# Mutating an antibody Fv against a DUF4180 protein

A tyrosine, set beside a tryptophan on a helix, marks the chosen site on this bacterial DUF4180 domain-containing protein. The binder is an antibody Fv, numbered sequentially along each chain. All structures and changes in binding here are computed, and none has been checked by experiment.

Target: MEVVERNGKAIALFDTSTRVEQASDMLDLMATAWYQGHCIGMVMDKDSLPKDFFTLSSGIAGEILQKFSNYQFKIAIVGDFSSYVSKSLQSFIYECNKGNSVFFVPTVEEGLDRLAR

Starting design: VH: QVQLVQSGAEVKKPGASVKVSCKASGYTFEMAFFHWVRQAPGQGLEWMGRILEVTGKVKYAPRLQDRVTMTRDTSTSTVYMELSSLRSEDTAVYYCARDVWRDFGDDYWGQGTTVTVSS VL: DVVMTQSPLSLPVTLGQPASISCKSSQSLLYFNSNKNWNWFQQRPGQSPRRLIYEASTRASGVPDRFSGSGSGTDFTLKISRVEAEDVGVYYCMQESQVLYTFGQGTRLEIK

Structure prediction before any mutation:
Amino acid sequence: MEVVERNGKAIALFDTSTRVEQASDMLDLMATAWYQGHCIGMVMDKDSLPKDFFTLSSGIAGEILQKFSNYQFKIAIVGDFSSYVSKSLQSFIYECNKGNSVFFVPTVEEGLDRLAR
Amino acid sequence: QVQLVQSGAEVKKPGASVKVSCKASGYTFEMAFFHWVRQAPGQGLEWMGRILEVTGKVKYAPRLQDRVTMTRDTSTSTVYMELSSLRSEDTAVYYCARDVWRDFGDDYWGQGTTVTVSS
Amino acid sequence: DVVMTQSPLSLPVTLGQPASISCKSSQSLLYFNSNKNWNWFQQRPGQSPRRLIYEASTRASGVPDRFSGSGSGTDFTLKISRVEAEDVGVYYCMQESQVLYTFGQGTRLEIK
Repeated sequence: MEVVERNGKAIALFDTSTRVEQASDMLDLMATAWYQGHCIGMVMDKDSLPKDFFTLSSGIAGEILQKFSNYQFKIAIVGDFSSYVSKSLQSFIYECNKGNSVFFVPTVEEGLDRLAR
Repeated sequence: QVQLVQSGAEVKKPGASVKVSCKASGYTFEMAFFHWVRQAPGQGLEWMGRILEVTGKVKYAPRLQDRVTMTRDTSTSTVYMELSSLRSEDTAVYYCARDVWRDFGDDYWGQGTTVTVSS
Repeated sequence: DVVMTQSPLSLPVTLGQPASISCKSSQSLLYFNSNKNWNWFQQRPGQSPRRLIYEASTRASGVPDRFSGSGSGTDFTLKISRVEAEDVGVYYCMQESQVLYTFGQGTRLEIK
């Protein structure tokens, strides 16, 4: 975990070796970012998430992202999302990006900018 | 109001194990770490490790990681620290401490548990 | 490993006078120009420790304004503007890291 400050806010960066298999893994990362980095949010590569995260019917995205809402913690997921063909996933990404808590972005810099607003 | 009440004093022989409990009250389990910190007689504070209350996930101080185990029981709101292969140098007061979610400036500490290791 | 070195280790102070405690880290702990990892704790005789200062300079809840923290890089200071009898005890700096928490060796404050 690396900590970056943007607009006076600390944001956790997790490298591509980080693996999240279940919601409890994300809770540990969130708590670590908060208590050890004093972070208000995190940036994570999409490939650190479970494969089925991007299959909305699996329920995995809902379970994991509900924790961010419950604890008022923000996340930017970095990657190329243009290859996903599911219309429901594309709509979900679009609606998240209109919000204030969960962002799907192409770069770390864009993630930092969205989280620090 | 959060309160942390630890188990009573223990006297152990070298090579034994000790398990100290820390019972929390006044809240439901949250996104918070419990820490264990010990203090040998006349010495400073030594951080032993932490456990995430809601998941049971742990991180230990490298010096102790081969001998320390931290667990929790959500049904009784209790966290545990077990130290194995005890030595006389493990004689100390053992504290549990809990973070407060969304507040870096507050923490709660147990009263401490004296563990004496003597032959 | 990060080592936290406090100075002085023993600090006799006249009641009502200022006190200053220094803490030095063997490694810089600034995460991208942030002092967020620095804490000070107080342990009064016979009591559990309590947090006084977090994020280098922010007082914890209920801590009197005579306590202040400052510093940058590897060098941090706790100051008490006017020492009171209730301030007797041992003071620890503590550093948060992504791997572990590290305490200084402590500074014993006593009234002369």

## Variant 1

The mutations are heavy-chain K57→H/R102→H and light-chain E55→G. K57 forms a salt bridge with target D25, R102 lies against target W34, and E55 hydrogen-bonds to target H38. Under this variant, interaction with the target is predicted to be about unchanged. H57 rests on target D28, H102 grazes the site and G55 loses contact. A new salt bridge from light-chain K36 to target E5 may offset the losses. The start remains the working design.

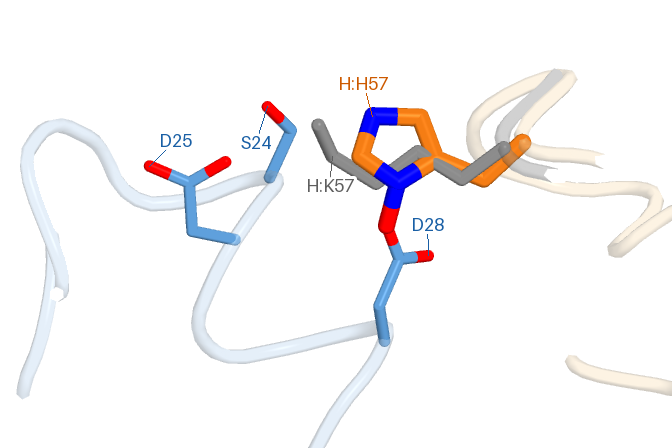
Heavy-chain K57→H, with the old side chain gray, the new one orange and target S24, D25 and D28 blue. In every panel, a dashed line is a polar contact in that particular model; some don't hold up in repeat predictions, and the text doesn't count them.

## Variant 2

Heavy-chain R50→K comes with light-chain S97→I/L100→F. R50 bonds to target D28 and T32, and the S97 backbone to target Q36, which L100 brushes. This set is flagged as probably looser than the working design. The binder shifts: K50 just reaches target N70, the I97 backbone bonds to target Q66, and F100 has no stable partner. Losing the polar anchors may let it slide.

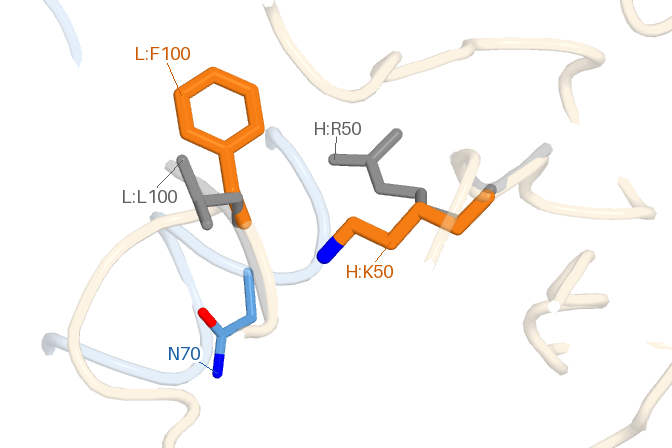
Heavy-chain R50→K and light-chain L100→F with target N70, the old binder overlaid on the new pose.

## Variant 3

Heavy-chain T55→F/K57→T alters CDR-H2, where T55 touches target S24 and L27, and K57 touches target S24, D25 and D28. Against the target, the variant is predicted to perform far worse than the working design. No reliable complex emerges. Since position 57 has already tolerated a change, the likelier problem is a phenyl ring crowding the helix.

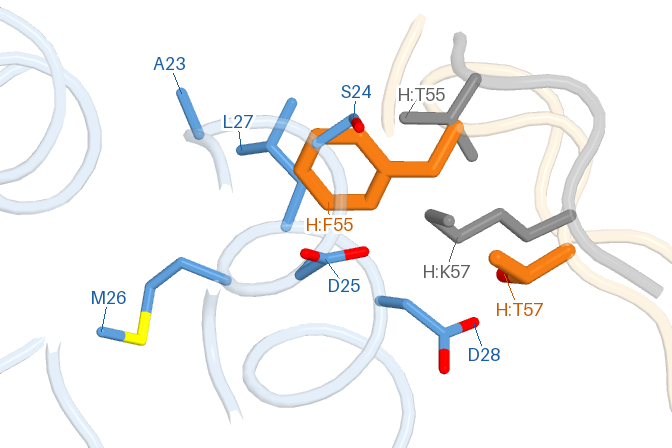
Heavy-chain T55→F/K57→T laid onto the earlier pose, beside target S24, D25, L27 and D28.

## Variant 4

Heavy-chain W101→L is paired with light-chain E55→T. W101, in CDR-H3, nestles among target M30, W34, Y35 and Y71, and E55 bonds to target H38. The modelled complex is likely far looser than with the working design, and its arrangement is uncertain. Variant 1 tolerates losing E55, so suspicion falls on leucine underfilling an aromatic pocket.

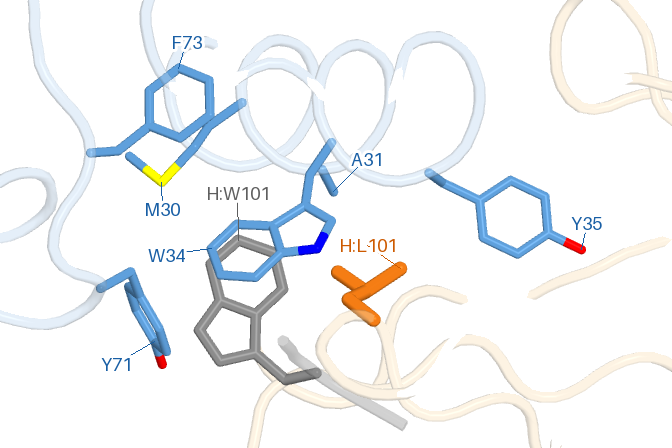
Heavy-chain W101→L among target M30, W34, Y35, Y71 and F73.

## Variant 5

Light-chain F32→P/Y101→W replaces a CDR-L1 ring on target V3 and V4 and a CDR-L3 ring on target Q36. With this pair, predicted binding suffers. P32 still meets target V3, but the new tryptophan finds no lasting contact, and heavy-chain W101 loses target Y71. The larger ring may fit poorly beside target Q36, though neither mutation is tested alone.

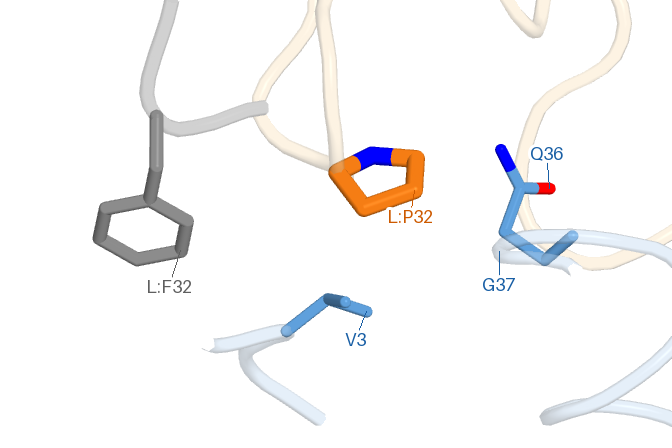
Light-chain F32→P near target V3, Q36 and G37, the old binder overlaid on the new pose.

## Variant 6

Heavy-chain L52→Q/R102→Y joins light-chain Q98→N. L52 covers target L27, D28 and A31, R102 leans on target W34, and Q98 skims target M1 and Q36. The computed effect on binding is strongly negative. The binder cannot be placed with confidence. A polar amide on a largely hydrophobic patch could be responsible, as could a rigid ring at heavy-chain 102.

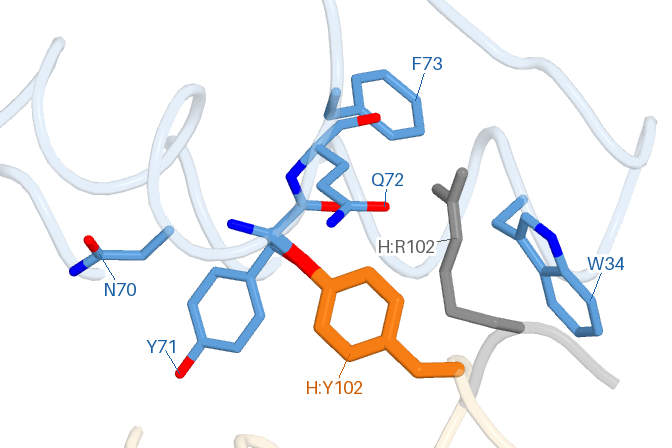
Heavy-chain R102→Y with target W34, Y71, Q72 and F73.

## Variant 7

The mutations are heavy-chain K57→S/D103→S and light-chain N33→A. K57 pairs with target D25, while D103 and N33 only graze target W34 and E5, respectively. Under this variant, interaction is predicted to be favoured, and it becomes the working design. All three new residues touch only lightly, but heavy-chain T55 gains a hydrogen bond to target D28. A shorter neighbour may let it settle closer, and the salt bridge appears dispensable.

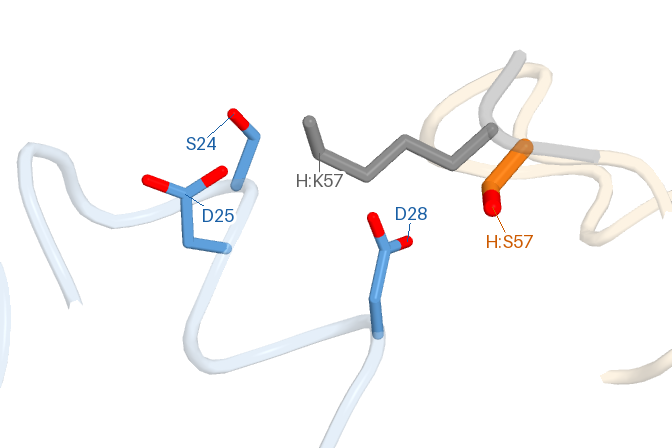
Heavy-chain K57→S beside target S24, D25 and D28.

## Variant 8

In heavy-chain M31→K/W101→M/R102→I, M31 and W101 share target M30, Y35 and Y71, while R102 contacts target W34 and the Q72 backbone. This set is flagged as probably much looser than the working design. Modelling yields no dependable complex. Adding charge to a hydrophobic patch while removing the indole plausibly undoes the interface core.

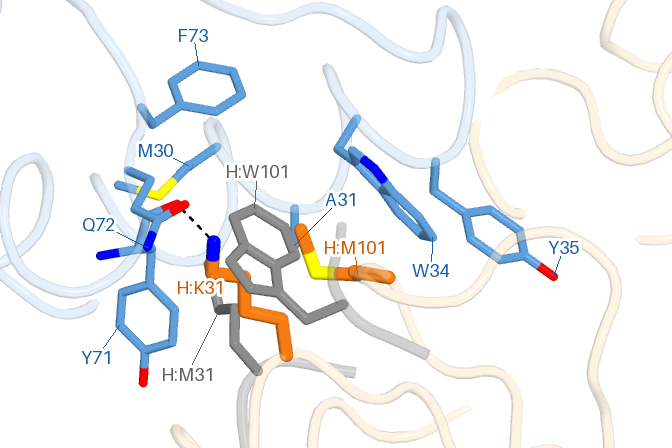
Heavy-chain M31→K/W101→M among target M30, A31, W34, Y35 and Y71.

## Variant 9

Heavy-chain T55→E/S57→N comes with light-chain E55→N. T55 bonds to target D28, which S57 brushes, and light-chain E55 bonds to target H38. The variant performs far worse than the working design in the prediction. The binder moves: the new glutamate pairs with target K67, N57 bonds to target D28, and heavy-chain M31 loses target L27, M30 and its bond to Y35. Repulsion between the glutamate and target D28 may drive the shift.

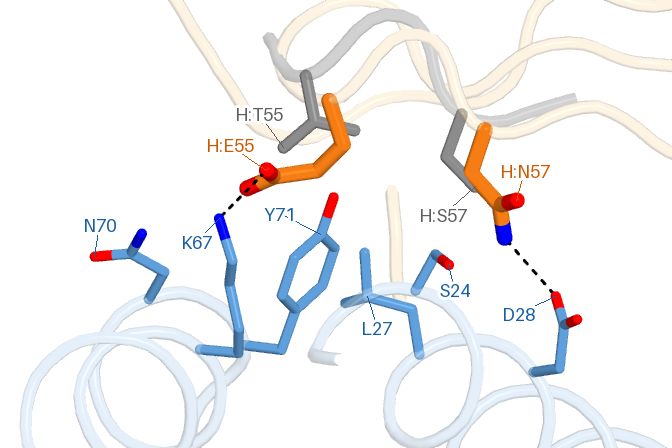
Heavy-chain T55→E/S57→N with target L27, D28, K67 and Y71, the old binder overlaid on the new pose.

## Variant 10

Heavy-chain F33→L and light-chain F32→P remove two rings, the first on target A31 and Y35, the second on target V3. The modelled complex is likely tighter than with the working design, so both are kept. L33 retains target Y35, which heavy-chain F104 now also reaches. P32 touches little, but light-chain A33 gains target G37 and H38, perhaps because proline reshapes CDR-L1. The same proline appears in the poorer variant 5, so the accompanying residues seem to matter.

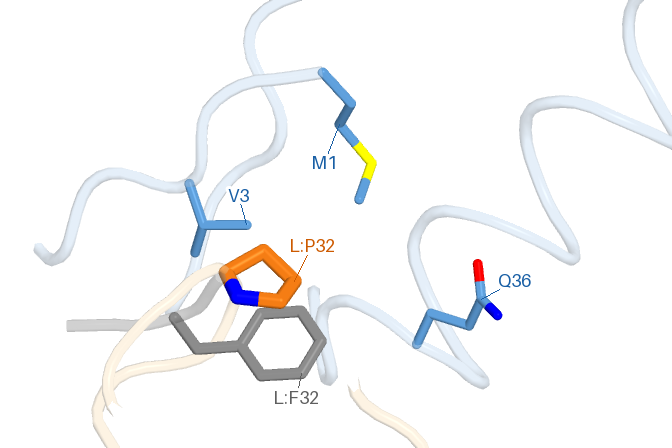
Light-chain F32→P near target M1, V3 and Q36, the old binder overlaid on the new pose.

## Variant 11

In heavy-chain A32→I/V54→T/F104→L, A32 grazes target Y35, V54 rests on target L27, and F104 spans target W34, Y35 and H38. With these mutations, predicted binding suffers. I32 adds nothing, T54 only skims target L27 and Y71, and L104 loses target Y35. Light-chain contacts around target H38 also drop away. Thinner hydrophobic packing is a plausible cause.

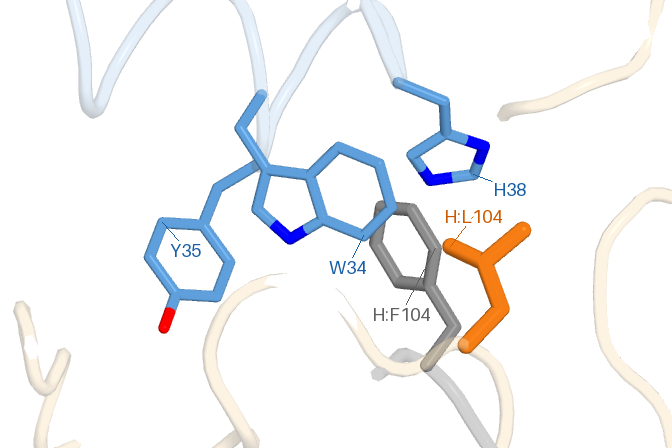
Heavy-chain F104→L against target W34, Y35 and H38.

## Variant 12

In heavy-chain F29→N/D99→F/R102→Q, F29 has no stable contact, D99 lies against target Y35, and R102 now only skims target W34, Q72 and their neighbours. The computed effect on binding is positive, and this becomes the working design. N29 grazes target Y71, and the backbones of heavy-chain F99 and L33 bond to target Y35. Q102 rests on target W34 and bonds to the target Q72 backbone. Neutral residues may suit this aromatic surface better, though no mutation can be credited alone.

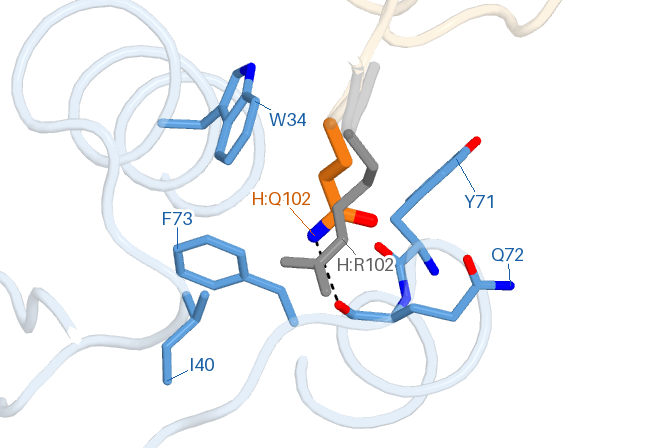
Heavy-chain R102→Q with target W34, I40, Y71, Q72 and F73.

## Variant 13

Heavy-chain F104→P joins light-chain N35→H/N37→F. F104 covers target W34 and H38, N35 has no lasting partner, and N37 bonds to the target Q36 backbone. Under this variant, interaction is expected to be disfavoured. P104 keeps only target W34, H35 stays unengaged, and F37 meets target G37 without the hydrogen bond. Light-chain A33 also lets go, suggesting a weaker hold on the helix end.

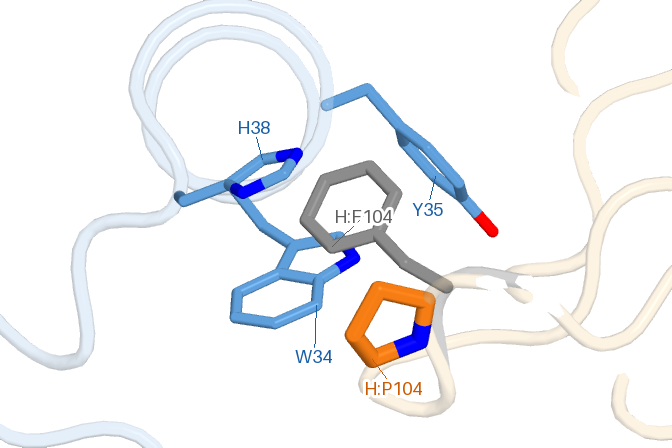
Heavy-chain F104→P against target W34, Y35 and H38.

## Variant 14

In heavy-chain M31→W/S57→L, M31 touches target A31 and Y71 and bonds through its backbone to target Y35, while S57 brushes target D28. The pair is flagged as probably far looser than the working design. No trustworthy placement is found. Tryptophan may be too bulky for the space methionine fills, and leucine may sit poorly beside an aspartate.

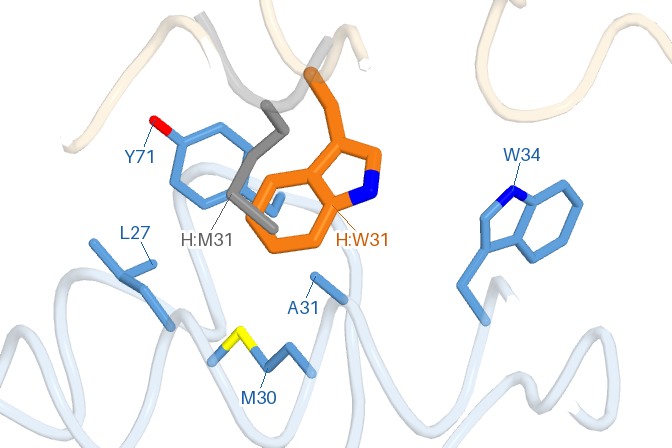
Heavy-chain M31→W among target L27, M30, A31, W34 and Y71.

## Variant 15

Heavy-chain W101→F is paired with light-chain N37→F. W101 fills the aromatic pocket and bonds to the target Y71 backbone, and N37 bonds to the target Q36 backbone. The variant is predicted to perform far worse than the working design. F101 keeps most of the pocket but loses target Y71, and F37 lies on target Q36 and G37. Phenylalanine side chains cannot donate either hydrogen bond, which may explain why packing does not compensate.

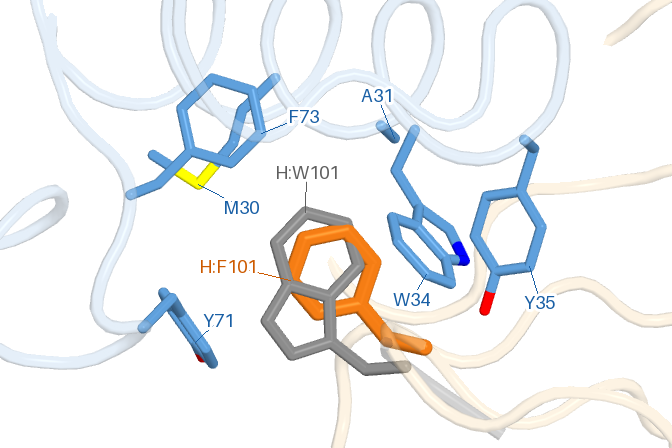
Heavy-chain W101→F among target M30, W34, Y35, Y71 and F73.

## Variant 16

Heavy-chain V100→P comes with light-chain S97→L. V100 lightly touches target W34 and Y35, and S97 grazes target Q36. The modelled complex is likely looser than with the working design. P100 touches as lightly as before and L97 has no stable contact, but heavy-chain W101 loses its backbone bond to target Y35. Proline may constrain the adjoining backbone unfavourably.

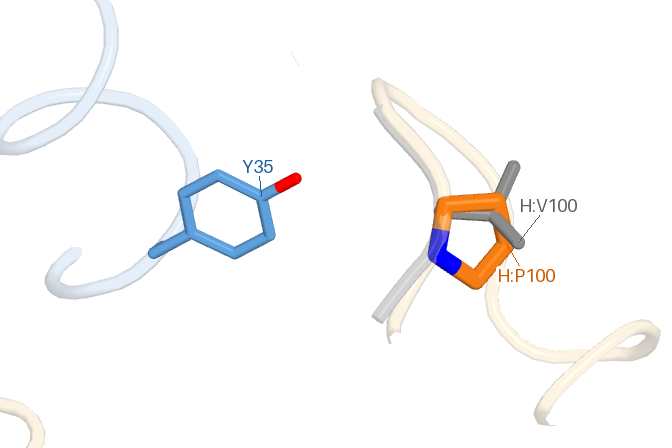
Heavy-chain V100→P beside target Y35.

## The final design

The best design is variant 12, predicted to bind far better than the start and modelled with a confident interface. It carries heavy-chain F29→N/F33→L/K57→S/D99→F/R102→Q/D103→S and light-chain F32→P/N33→A, accumulated through variants 7, 10 and 12.

Final design: VH: QVQLVQSGAEVKKPGASVKVSCKASGYTNEMALFHWVRQAPGQGLEWMGRILEVTGSVKYAPRLQDRVTMTRDTSTSTVYMELSSLRSEDTAVYYCARFVWQSFGDDYWGQGTTVTVSS VL: DVVMTQSPLSLPVTLGQPASISCKSSQSLLYPASNKNWNWFQQRPGQSPRRLIYEASTRASGVPDRFSGSGSGTDFTLKISRVEAEDVGVYYCMQESQVLYTFGQGTRLEIK

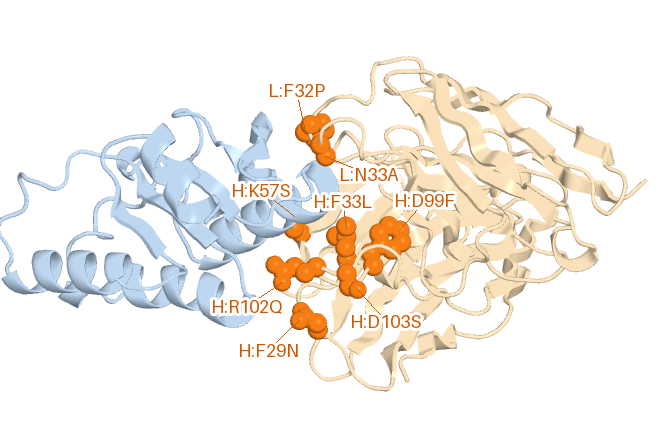
The whole final complex, with the target pale blue, the binder pale orange and side chains that differ from the start as orange spheres.

## What the target wants

The predictions favour tryptophan at heavy-chain 101, filling the pocket of target M30, W34, Y35, Y71 and F73 and bonding to the Y71 backbone. Every variant replacing it fares far worse, although each carries other mutations. Target Y35 takes backbone hydrogen bonds from heavy-chain 31, 33, 99 and 101, so loop shape probably matters too. Around this core, the favoured heavy chain has a flexible methionine at 31, a neutral amide at 102 and an aromatic ring at 104.

Along target L27, D28 and A31, the predictions favour aliphatic residues at heavy-chain 52 and 54 and small polar ones at 55 and 57. Target Q36, G37 and H38 are met by compact residues at light-chain 32 and 33 and hydrogen bonds from light-chain N37, E55, E96 and Y101.

Judging from combined mutations, the changes to avoid are bulk or charge at heavy-chain 31 and 55, proline at heavy-chain 100 or 104, and phenylalanine at light-chain 37.